Designing a nanobody against the sporulation protein YabP

The target was YabP, a bacterial sporulation protein from the Terrabacteria group, and the sequence used may represent just one domain of it. The binder was a nanobody, a single antibody domain of 124 residues.

Target sequence: MEFEHKMEGQTQIVTLKNRKNLEITGIKKIESLNSEEFFIHTNLGDMLVRGEQLEMQHLDIEKGILWINGLVYSIEYVESLKKNKNKSSFMGKLFK

Starting nanobody: QVQLVESGGGLVQAGDSLRLACAASGITSSIKTMGWFRQAPGKEREYIARIDTVLGNTYYADSVKGRYTISRDNAKNTAYLQMNSLKPEDTANYYCAARNFLSIDDSEDEYEYWGQGTQVTVSS

Predicted starting complex, target first:
Amino acid sequence: MEFEHKMEGQTQIVTLKNRKNLEITGIKKIESLNSEEFFIHTNLGDMLVRGEQLEMQHLDIEKGILWINGLVYSIEYVESLKKNKNKSSFMGKLFK
Amino acid sequence: QVQLVESGGGLVQAGDSLRLACAASGITSSIKTMGWFRQAPGKEREYIARIDTVLGNTYYADSVKGRYTISRDNAKNTAYLQMNSLKPEDTANYYCAARNFLSIDDSEDEYEYWGQGTQVTVSS
């Protein structure tokens, strides 16, 4: 008997070919996109893709697959901006 | 900042077709998803269909798959819902909704803008 799991083991693959063809799995939401940035919610955290002439080539949101073409500058996982309740908001990453 | 106005509802007979329209105005360039929900008497509002504005991908709830088609006219900022083979159980108030992002989540909480609704009544 297989059970519907709470998915303890989430996976994500990021493939960048020739700095121009980017494939990302694990996509849940694309918060914003334009030719210079994609801000993406994924199963492993938020991600910021920066570049030039970025274009969404394919999206299968049900399988969580996103293809971006364009010149990629960076692919960054972004920490939440929410404050830590046990630490002062002034001790955020900017001040450390 | 975005206003949505539905039109095209009315009284039809079972088996008929009907086309709803949702015209968006205001800051429409930010819209990434347009969708349709409906609320039948005595029931909760349910998701029916959505279309993204970037690649034109469409998605449907199982209850309407094969009978309804969502489309969009980008020049007019208008989404359409073509409803074929209507049944009495399709009787509901039909709402247009929109949001500024793309997401798998179809919960009504995920939609930022709503129209006032248009009534569709299907007689047997």

The site comprised two stretches of the target. One was the strand containing Lys28, Lys29, Ile30, Glu31 and Leu33. The other ran in a strand from Met56 to Asp60 and continued into a loop at Ile61 and Glu62. Together they offered hydrophobic side chains, charged neighbours and backbone groups available for hydrogen bonding. Every structure and binding outcome described here came from computer prediction rather than measurement. Residues are numbered sequentially along each chain, without an antibody numbering scheme.

The starting nanobody used all three of its binding loops. In CDR1, Lys32 lay against target Leu33. In CDR2, Val54 met target Met56, Leu55 rested on Met56, His58 and Leu59, Asn57 hydrogen-bonded to the backbone of Leu59, and Tyr59 covered Ile61 and Glu62. In CDR3, Phe101 to Ile104 ran alongside target Lys28 to Glu31, with backbone hydrogen bonds resembling those between paired strands. Each step made one edit to the nanobody and was judged against the best design so far.

The first step, p.Leu102Ile in CDR3, came out ahead in the prediction and was carried forward. Leucine had made a backbone hydrogen bond with target Ile30 while contacting the side chains of Ile30, Met56 and Leu59. Isoleucine kept all of this except the Met56 contact, so extra contacts did not explain the gain. Its side chain branches close to the backbone and favors an extended conformation, which may have suited a segment lying along a target strand.

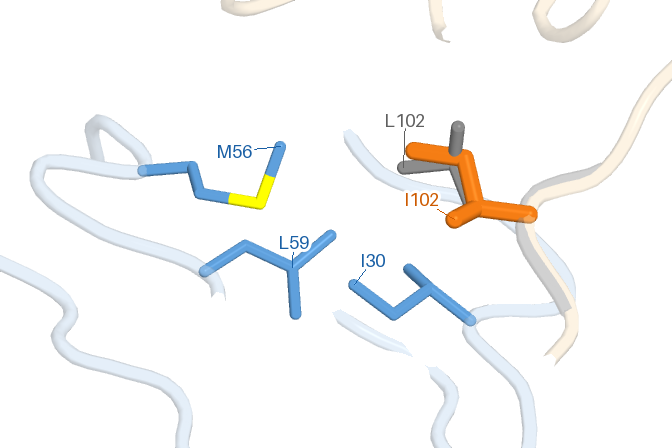
The p.Leu102Ile edit beside target Ile30, Met56 and Leu59, with the old side chain in gray, the new one in orange and the target residues in blue. These views use one predicted model apiece and draw its polar contacts as dashes; the description keeps to bonds found in a majority of the models.

Next door, p.Ser103Gly underperformed in silico against the Ile102 design. Serine had leaned on target Lys29, whereas glycine only grazed Lys28, Lys29 and Ile61. Glycine has no side chain and gives the backbone more freedom, so it probably both removed a small contact and loosened the loop. Serine stayed.

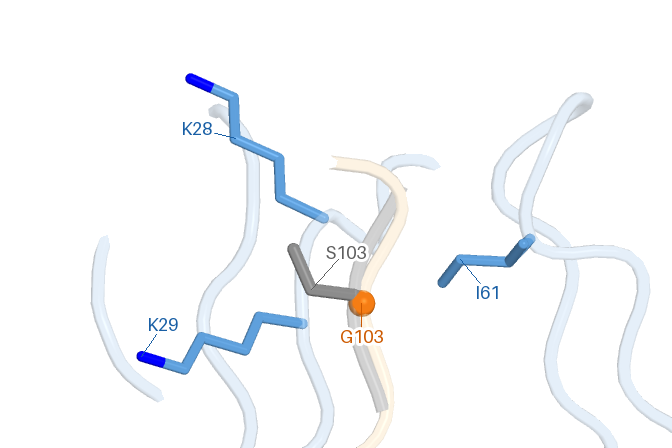
The p.Ser103Gly edit with target Lys28, Lys29 and Ile61.

With p.Leu55Tyr in CDR2, predicted affinity fell sharply. In the best design so far, the leucine sat against target Met56 and His58. The tyrosine variant could not be placed reliably on the target, leaving no new contacts to examine. A long, rigid ring may have been a poor match for the space that leucine filled.

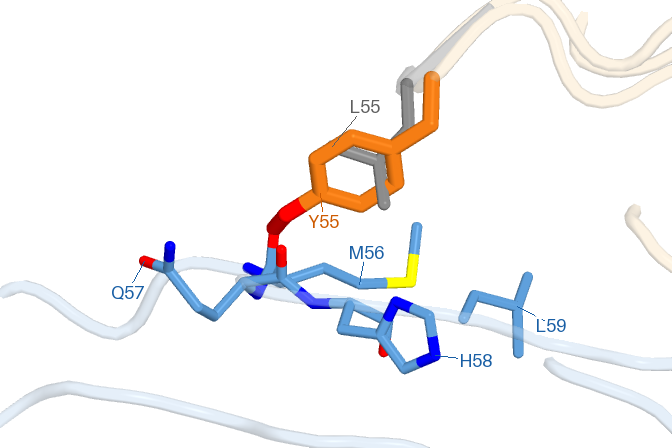
The p.Leu55Tyr edit near target Met56, Gln57, His58 and Leu59.

Back in CDR3, p.Ile102Trp came out far behind in the prediction. Isoleucine had fitted against target Ile30 and Leu59 while holding the backbone bond to Ile30, but tryptophan yielded no trustworthy model of the complex. A side chain this large would plausibly push the two backbones apart, however hydrophobic it is.

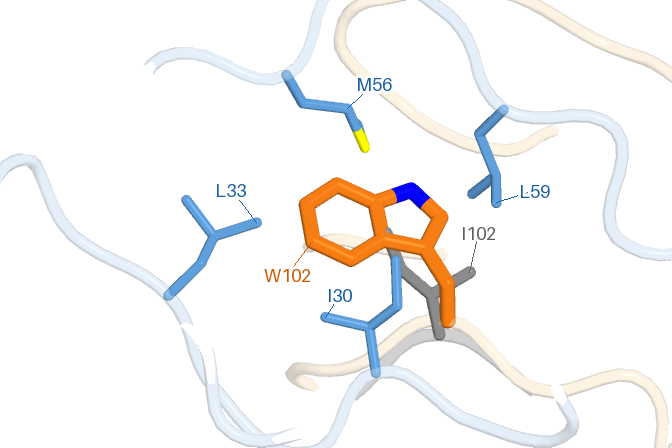
The p.Ile102Trp edit among target Ile30, Leu33, Met56 and Leu59.

The CDR2 edit p.Leu55Asn was predicted to bind much more weakly. Asparagine still reached target Met56 but lost the contact leucine had with His58. The two side chains are similar in size and branching, which suggested that chemistry mattered here as well as shape. Covering a polar amide costs it hydrogen bonds to water, and methionine offers little in return.

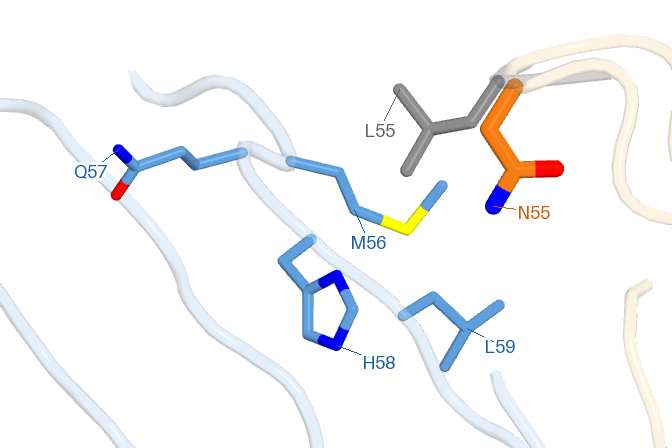
The p.Leu55Asn edit facing target Met56, Gln57, His58 and Leu59.

Predicted affinity fell with p.Phe101Leu in CDR3. Leucine touched target Lys29 and Glu31, just as phenylalanine had, and elsewhere nanobody Glu110 gained a salt bridge with Lys29. The contacts therefore gave no clear reason for the loss. One possibility is that a flat ring covered the carbon stems of these charged residues better, and that an exposed salt bridge was too little to compensate.

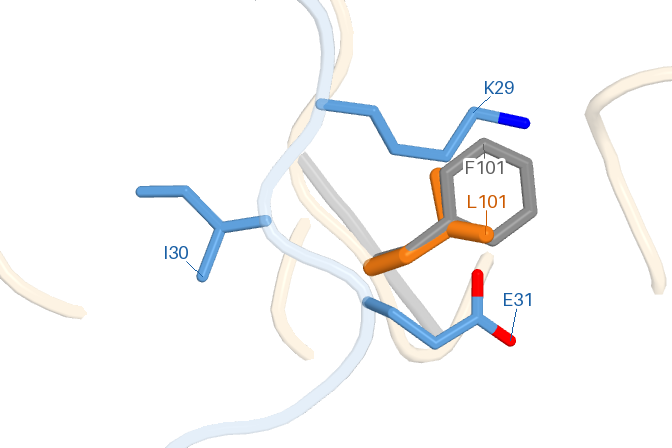
The p.Phe101Leu edit alongside target Lys29, Ile30 and Glu31.

Further along the same loop, p.Ile104Trp underperformed in silico. Isoleucine had formed a backbone hydrogen bond with target Lys28 and nestled against Ile61 and Glu62. Tryptophan preserved the bond and the Ile61 contact, but now lay against Lys28 instead of Glu62. The bulky ring seemed to be accommodated only in a different, less favorable position.

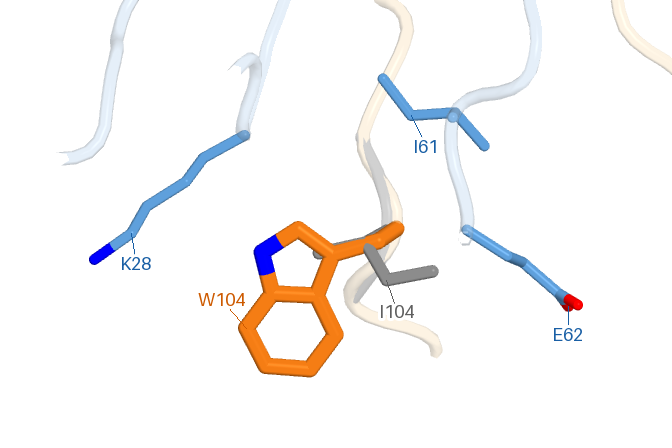
The p.Ile104Trp edit with target Lys28, Ile61 and Glu62.

The step to p.Phe101Trp left predicted affinity essentially unchanged. Tryptophan lay over target Lys29 and Glu31 as phenylalanine did. Taken with the leucine result, this suggested that position 101 benefited from an aromatic face but gained nothing from a larger one. Phenylalanine was retained.

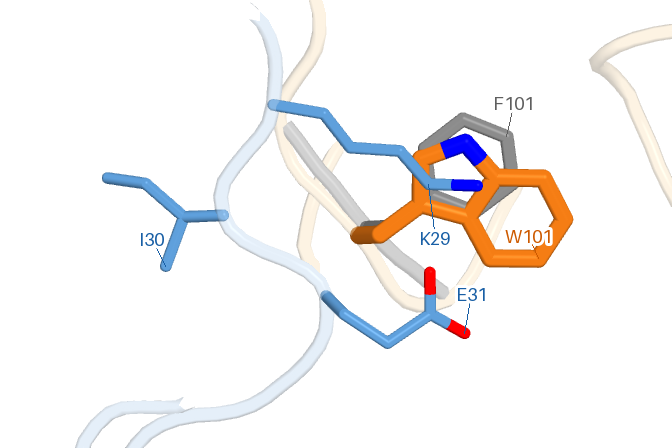
The p.Phe101Trp edit alongside target Lys29, Ile30 and Glu31.

In CDR2, p.Leu55Gly underperformed by a wide margin in silico. The edit removed the side chain that had met target Met56 and His58, and the prediction no longer settled on a dependable binding arrangement. With larger, more polar and now absent side chains all faring badly, leucine appeared to serve as a fitted hydrophobic anchor.

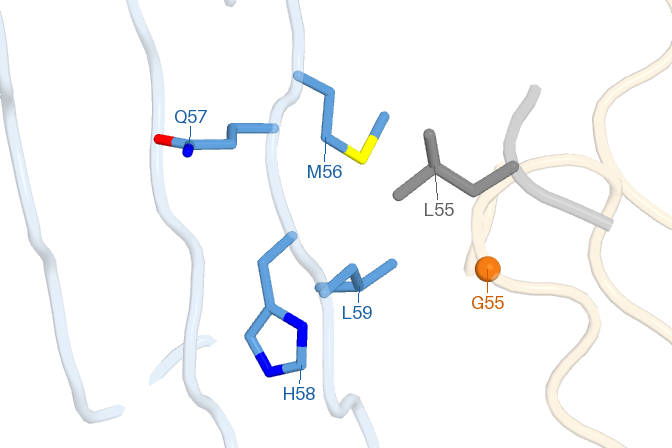
The p.Leu55Gly edit near target Met56, Gln57, His58 and Leu59.

The edit p.Asp52Glu, also in CDR2, outperformed the best design so far in silico and replaced it, so subsequent steps carried both Glu52 and Ile102. Aspartate had only brushed target Leu59. Glutamate, with the same charge and one more methylene group, brushed both Leu59 and Ile61. Such light contacts did not really explain the improvement. The longer side chain may have helped the neighbouring loop residues settle, since nanobody Leu55 again reached target Leu59 in this design.

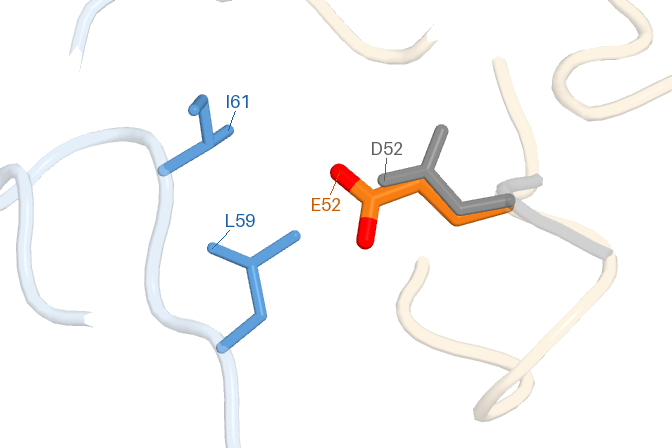
The p.Asp52Glu edit beside target Leu59 and Ile61.

In CDR3, p.Glu112Asp came out level in the prediction and was not kept. Neither residue made a lasting contact with the target. Shortening an acidic side chain away from the interface, with its charge preserved, evidently changed little.

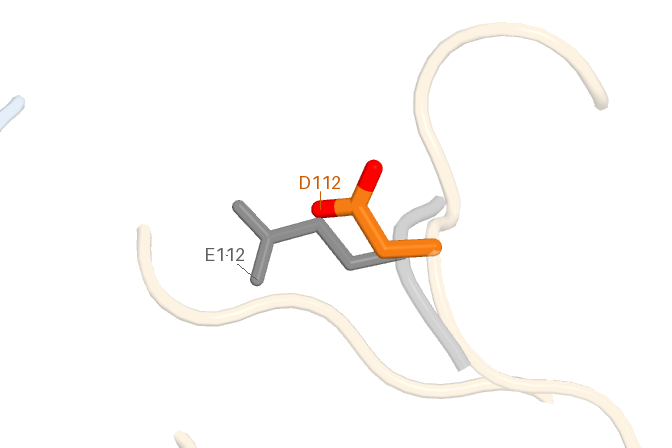
The p.Glu112Asp edit, with no target residue near enough to be drawn.

The edit p.Leu55Asn was then made on the design containing Glu52, and predicted affinity again dropped steeply. Here leucine had been in close contact with target Met56, His58 and Leu59, while asparagine merely skimmed Met56 and Leu59. A large loss in both backgrounds strengthened the inference that this patch needed a nonpolar partner.

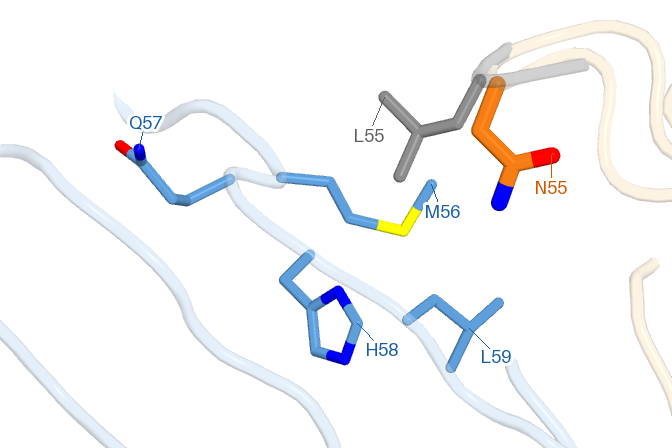
The p.Leu55Asn edit in the Glu52 design, near target Met56, Gln57, His58 and Leu59.

At the same position, p.Leu55Asp came out far behind in the prediction. Of leucine's contacts with target Met56, His58 and Leu59, only a faint touch on Leu59 remained. A charged carboxylate is even more costly to strip of water than an amide, which probably kept it off this largely hydrophobic surface. The nearby histidine did not become a partner for it.

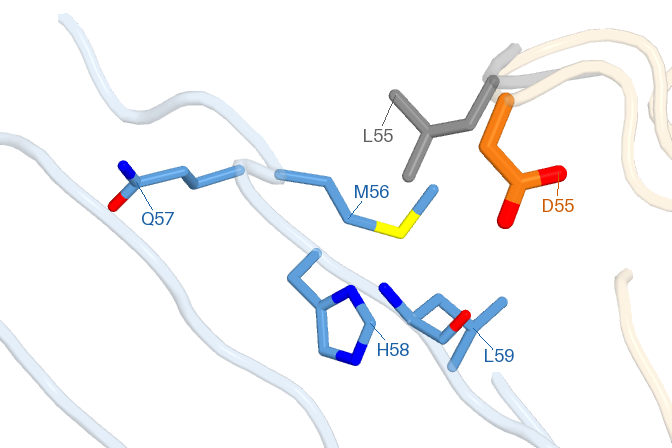
The p.Leu55Asp edit facing target Met56, Gln57, His58 and Leu59.

The CDR3 step p.Ser107Gly made no appreciable difference in silico, and serine was left in place. Position 107 had no persistent contact with the target before or after. The same substitution had been costly at position 103, which did touch the target, so the price of a glycine seemed to depend on where in the loop it fell.

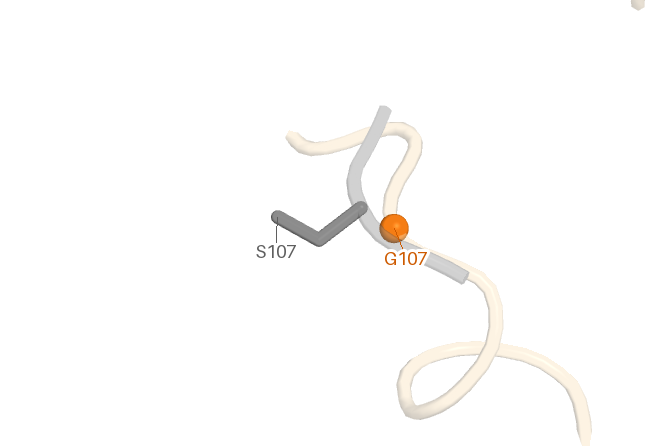
The p.Ser107Gly edit, with no target residue close enough to appear.

The variant with p.Ile104Tyr in CDR3 was predicted to bind more weakly. Like tryptophan, tyrosine held the backbone bond to target Lys28 and stayed against Ile61, but traded isoleucine's Glu62 contact for one with Lys28. The shared pattern suggested that large rings could not sit where the compact isoleucine did.

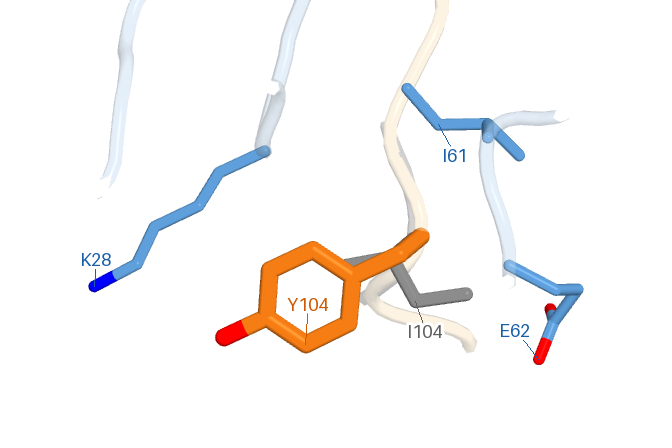
The p.Ile104Tyr edit with target Lys28, Ile61 and Glu62.

Predicted affinity fell a long way with p.Ile102Asn in CDR3. Isoleucine had supplied the backbone bond to target Ile30 and nonpolar contact with Ile30 and Leu59, whereas the asparagine variant had no reliably modelled placement. Asparagine is polar and less inclined to form strands, and either property could have hurt. Alongside the tryptophan result, this pointed to a need for a medium-sized hydrophobic residue.

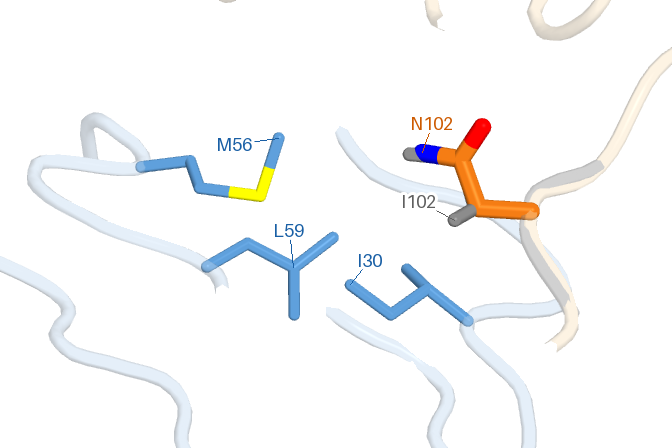
The p.Ile102Asn variant laid onto the earlier design's pose, with target Ile30, Met56 and Leu59.

The edit p.Ile104Phe underperformed in silico. Phenylalanine kept isoleucine's contacts with target Ile61 and Glu62, but the backbone hydrogen bond to Lys28 disappeared. Each aromatic residue tried here thus gave up something, either the Glu62 contact or the backbone bond. Isoleucine's smaller, branched shape apparently allowed both at once.

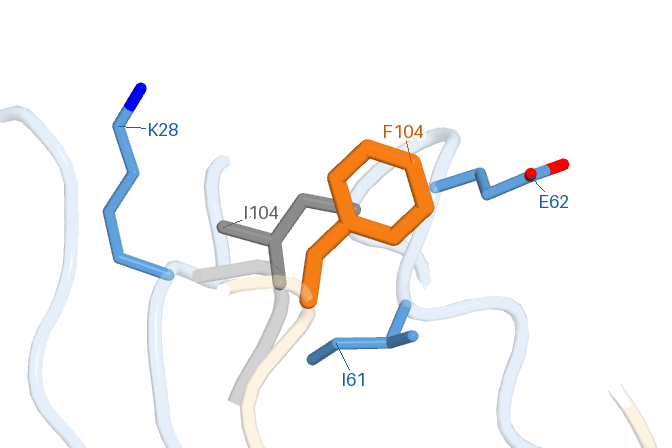
The p.Ile104Phe edit with target Lys28, Ile61 and Glu62.

With p.Ile104Arg, the nanobody was predicted to bind far more weakly. The backbone bond to target Lys28 and the contacts with Ile61 and Glu62 were lost, arginine found no stable partner, and the nanobody shifted on the target. Although Glu62 might have seemed to invite a salt bridge, a long, positively charged side chain was probably ill suited to a spot beside hydrophobic Ile61 and positive Lys28.

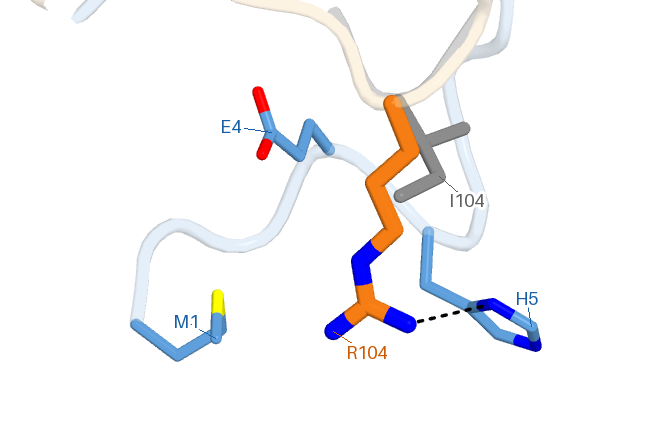
The p.Ile104Arg edit, with the old binder laid onto the new pose, near target Met1, Glu4 and His5.

The best design overall combined p.Asp52Glu and p.Leu102Ile. It outperformed the starting nanobody in silico, and its interface was predicted with confidence.

Final nanobody: QVQLVESGGGLVQAGDSLRLACAASGITSSIKTMGWFRQAPGKEREYIARIETVLGNTYYADSVKGRYTISRDNAKNTAYLQMNSLKPEDTANYYCAARNFISIDDSEDEYEYWGQGTQVTVSS

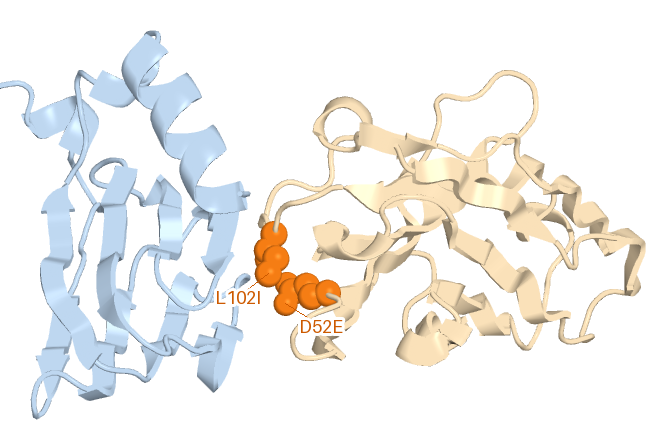
The whole final complex, with the target in pale blue, the nanobody in pale orange and the side chains that differ from the start as orange spheres.

For this target, the predictions favored a binder that laid CDR3 along the strand, making backbone hydrogen bonds to target Lys28 and Ile30, with medium-sized aliphatic side chains at the main contact points. These were nanobody Ile102 against target Ile30 and Leu59, nanobody Ile104 against target Ile61 and Glu62, and, from CDR2, Leu55 against target Met56, His58 and Leu59. They also favored phenylalanine or tryptophan at position 101, over target Lys29 and Glu31, along with serine over glycine at 103 and glutamate over aspartate at 52. Nanobody Lys32, Val54, Asn57 and Tyr59 completed the interface but were never varied, while positions 107 and 112 tolerated the edits tried.

The predictions disfavored aromatic rings at nanobody positions 55, 102 and 104, and were especially severe on the polar or charged residues tried there and on glycine at 55. What they favored at these positions was a hydrophobic side chain just large enough to fill the space, with no added bulk or charge.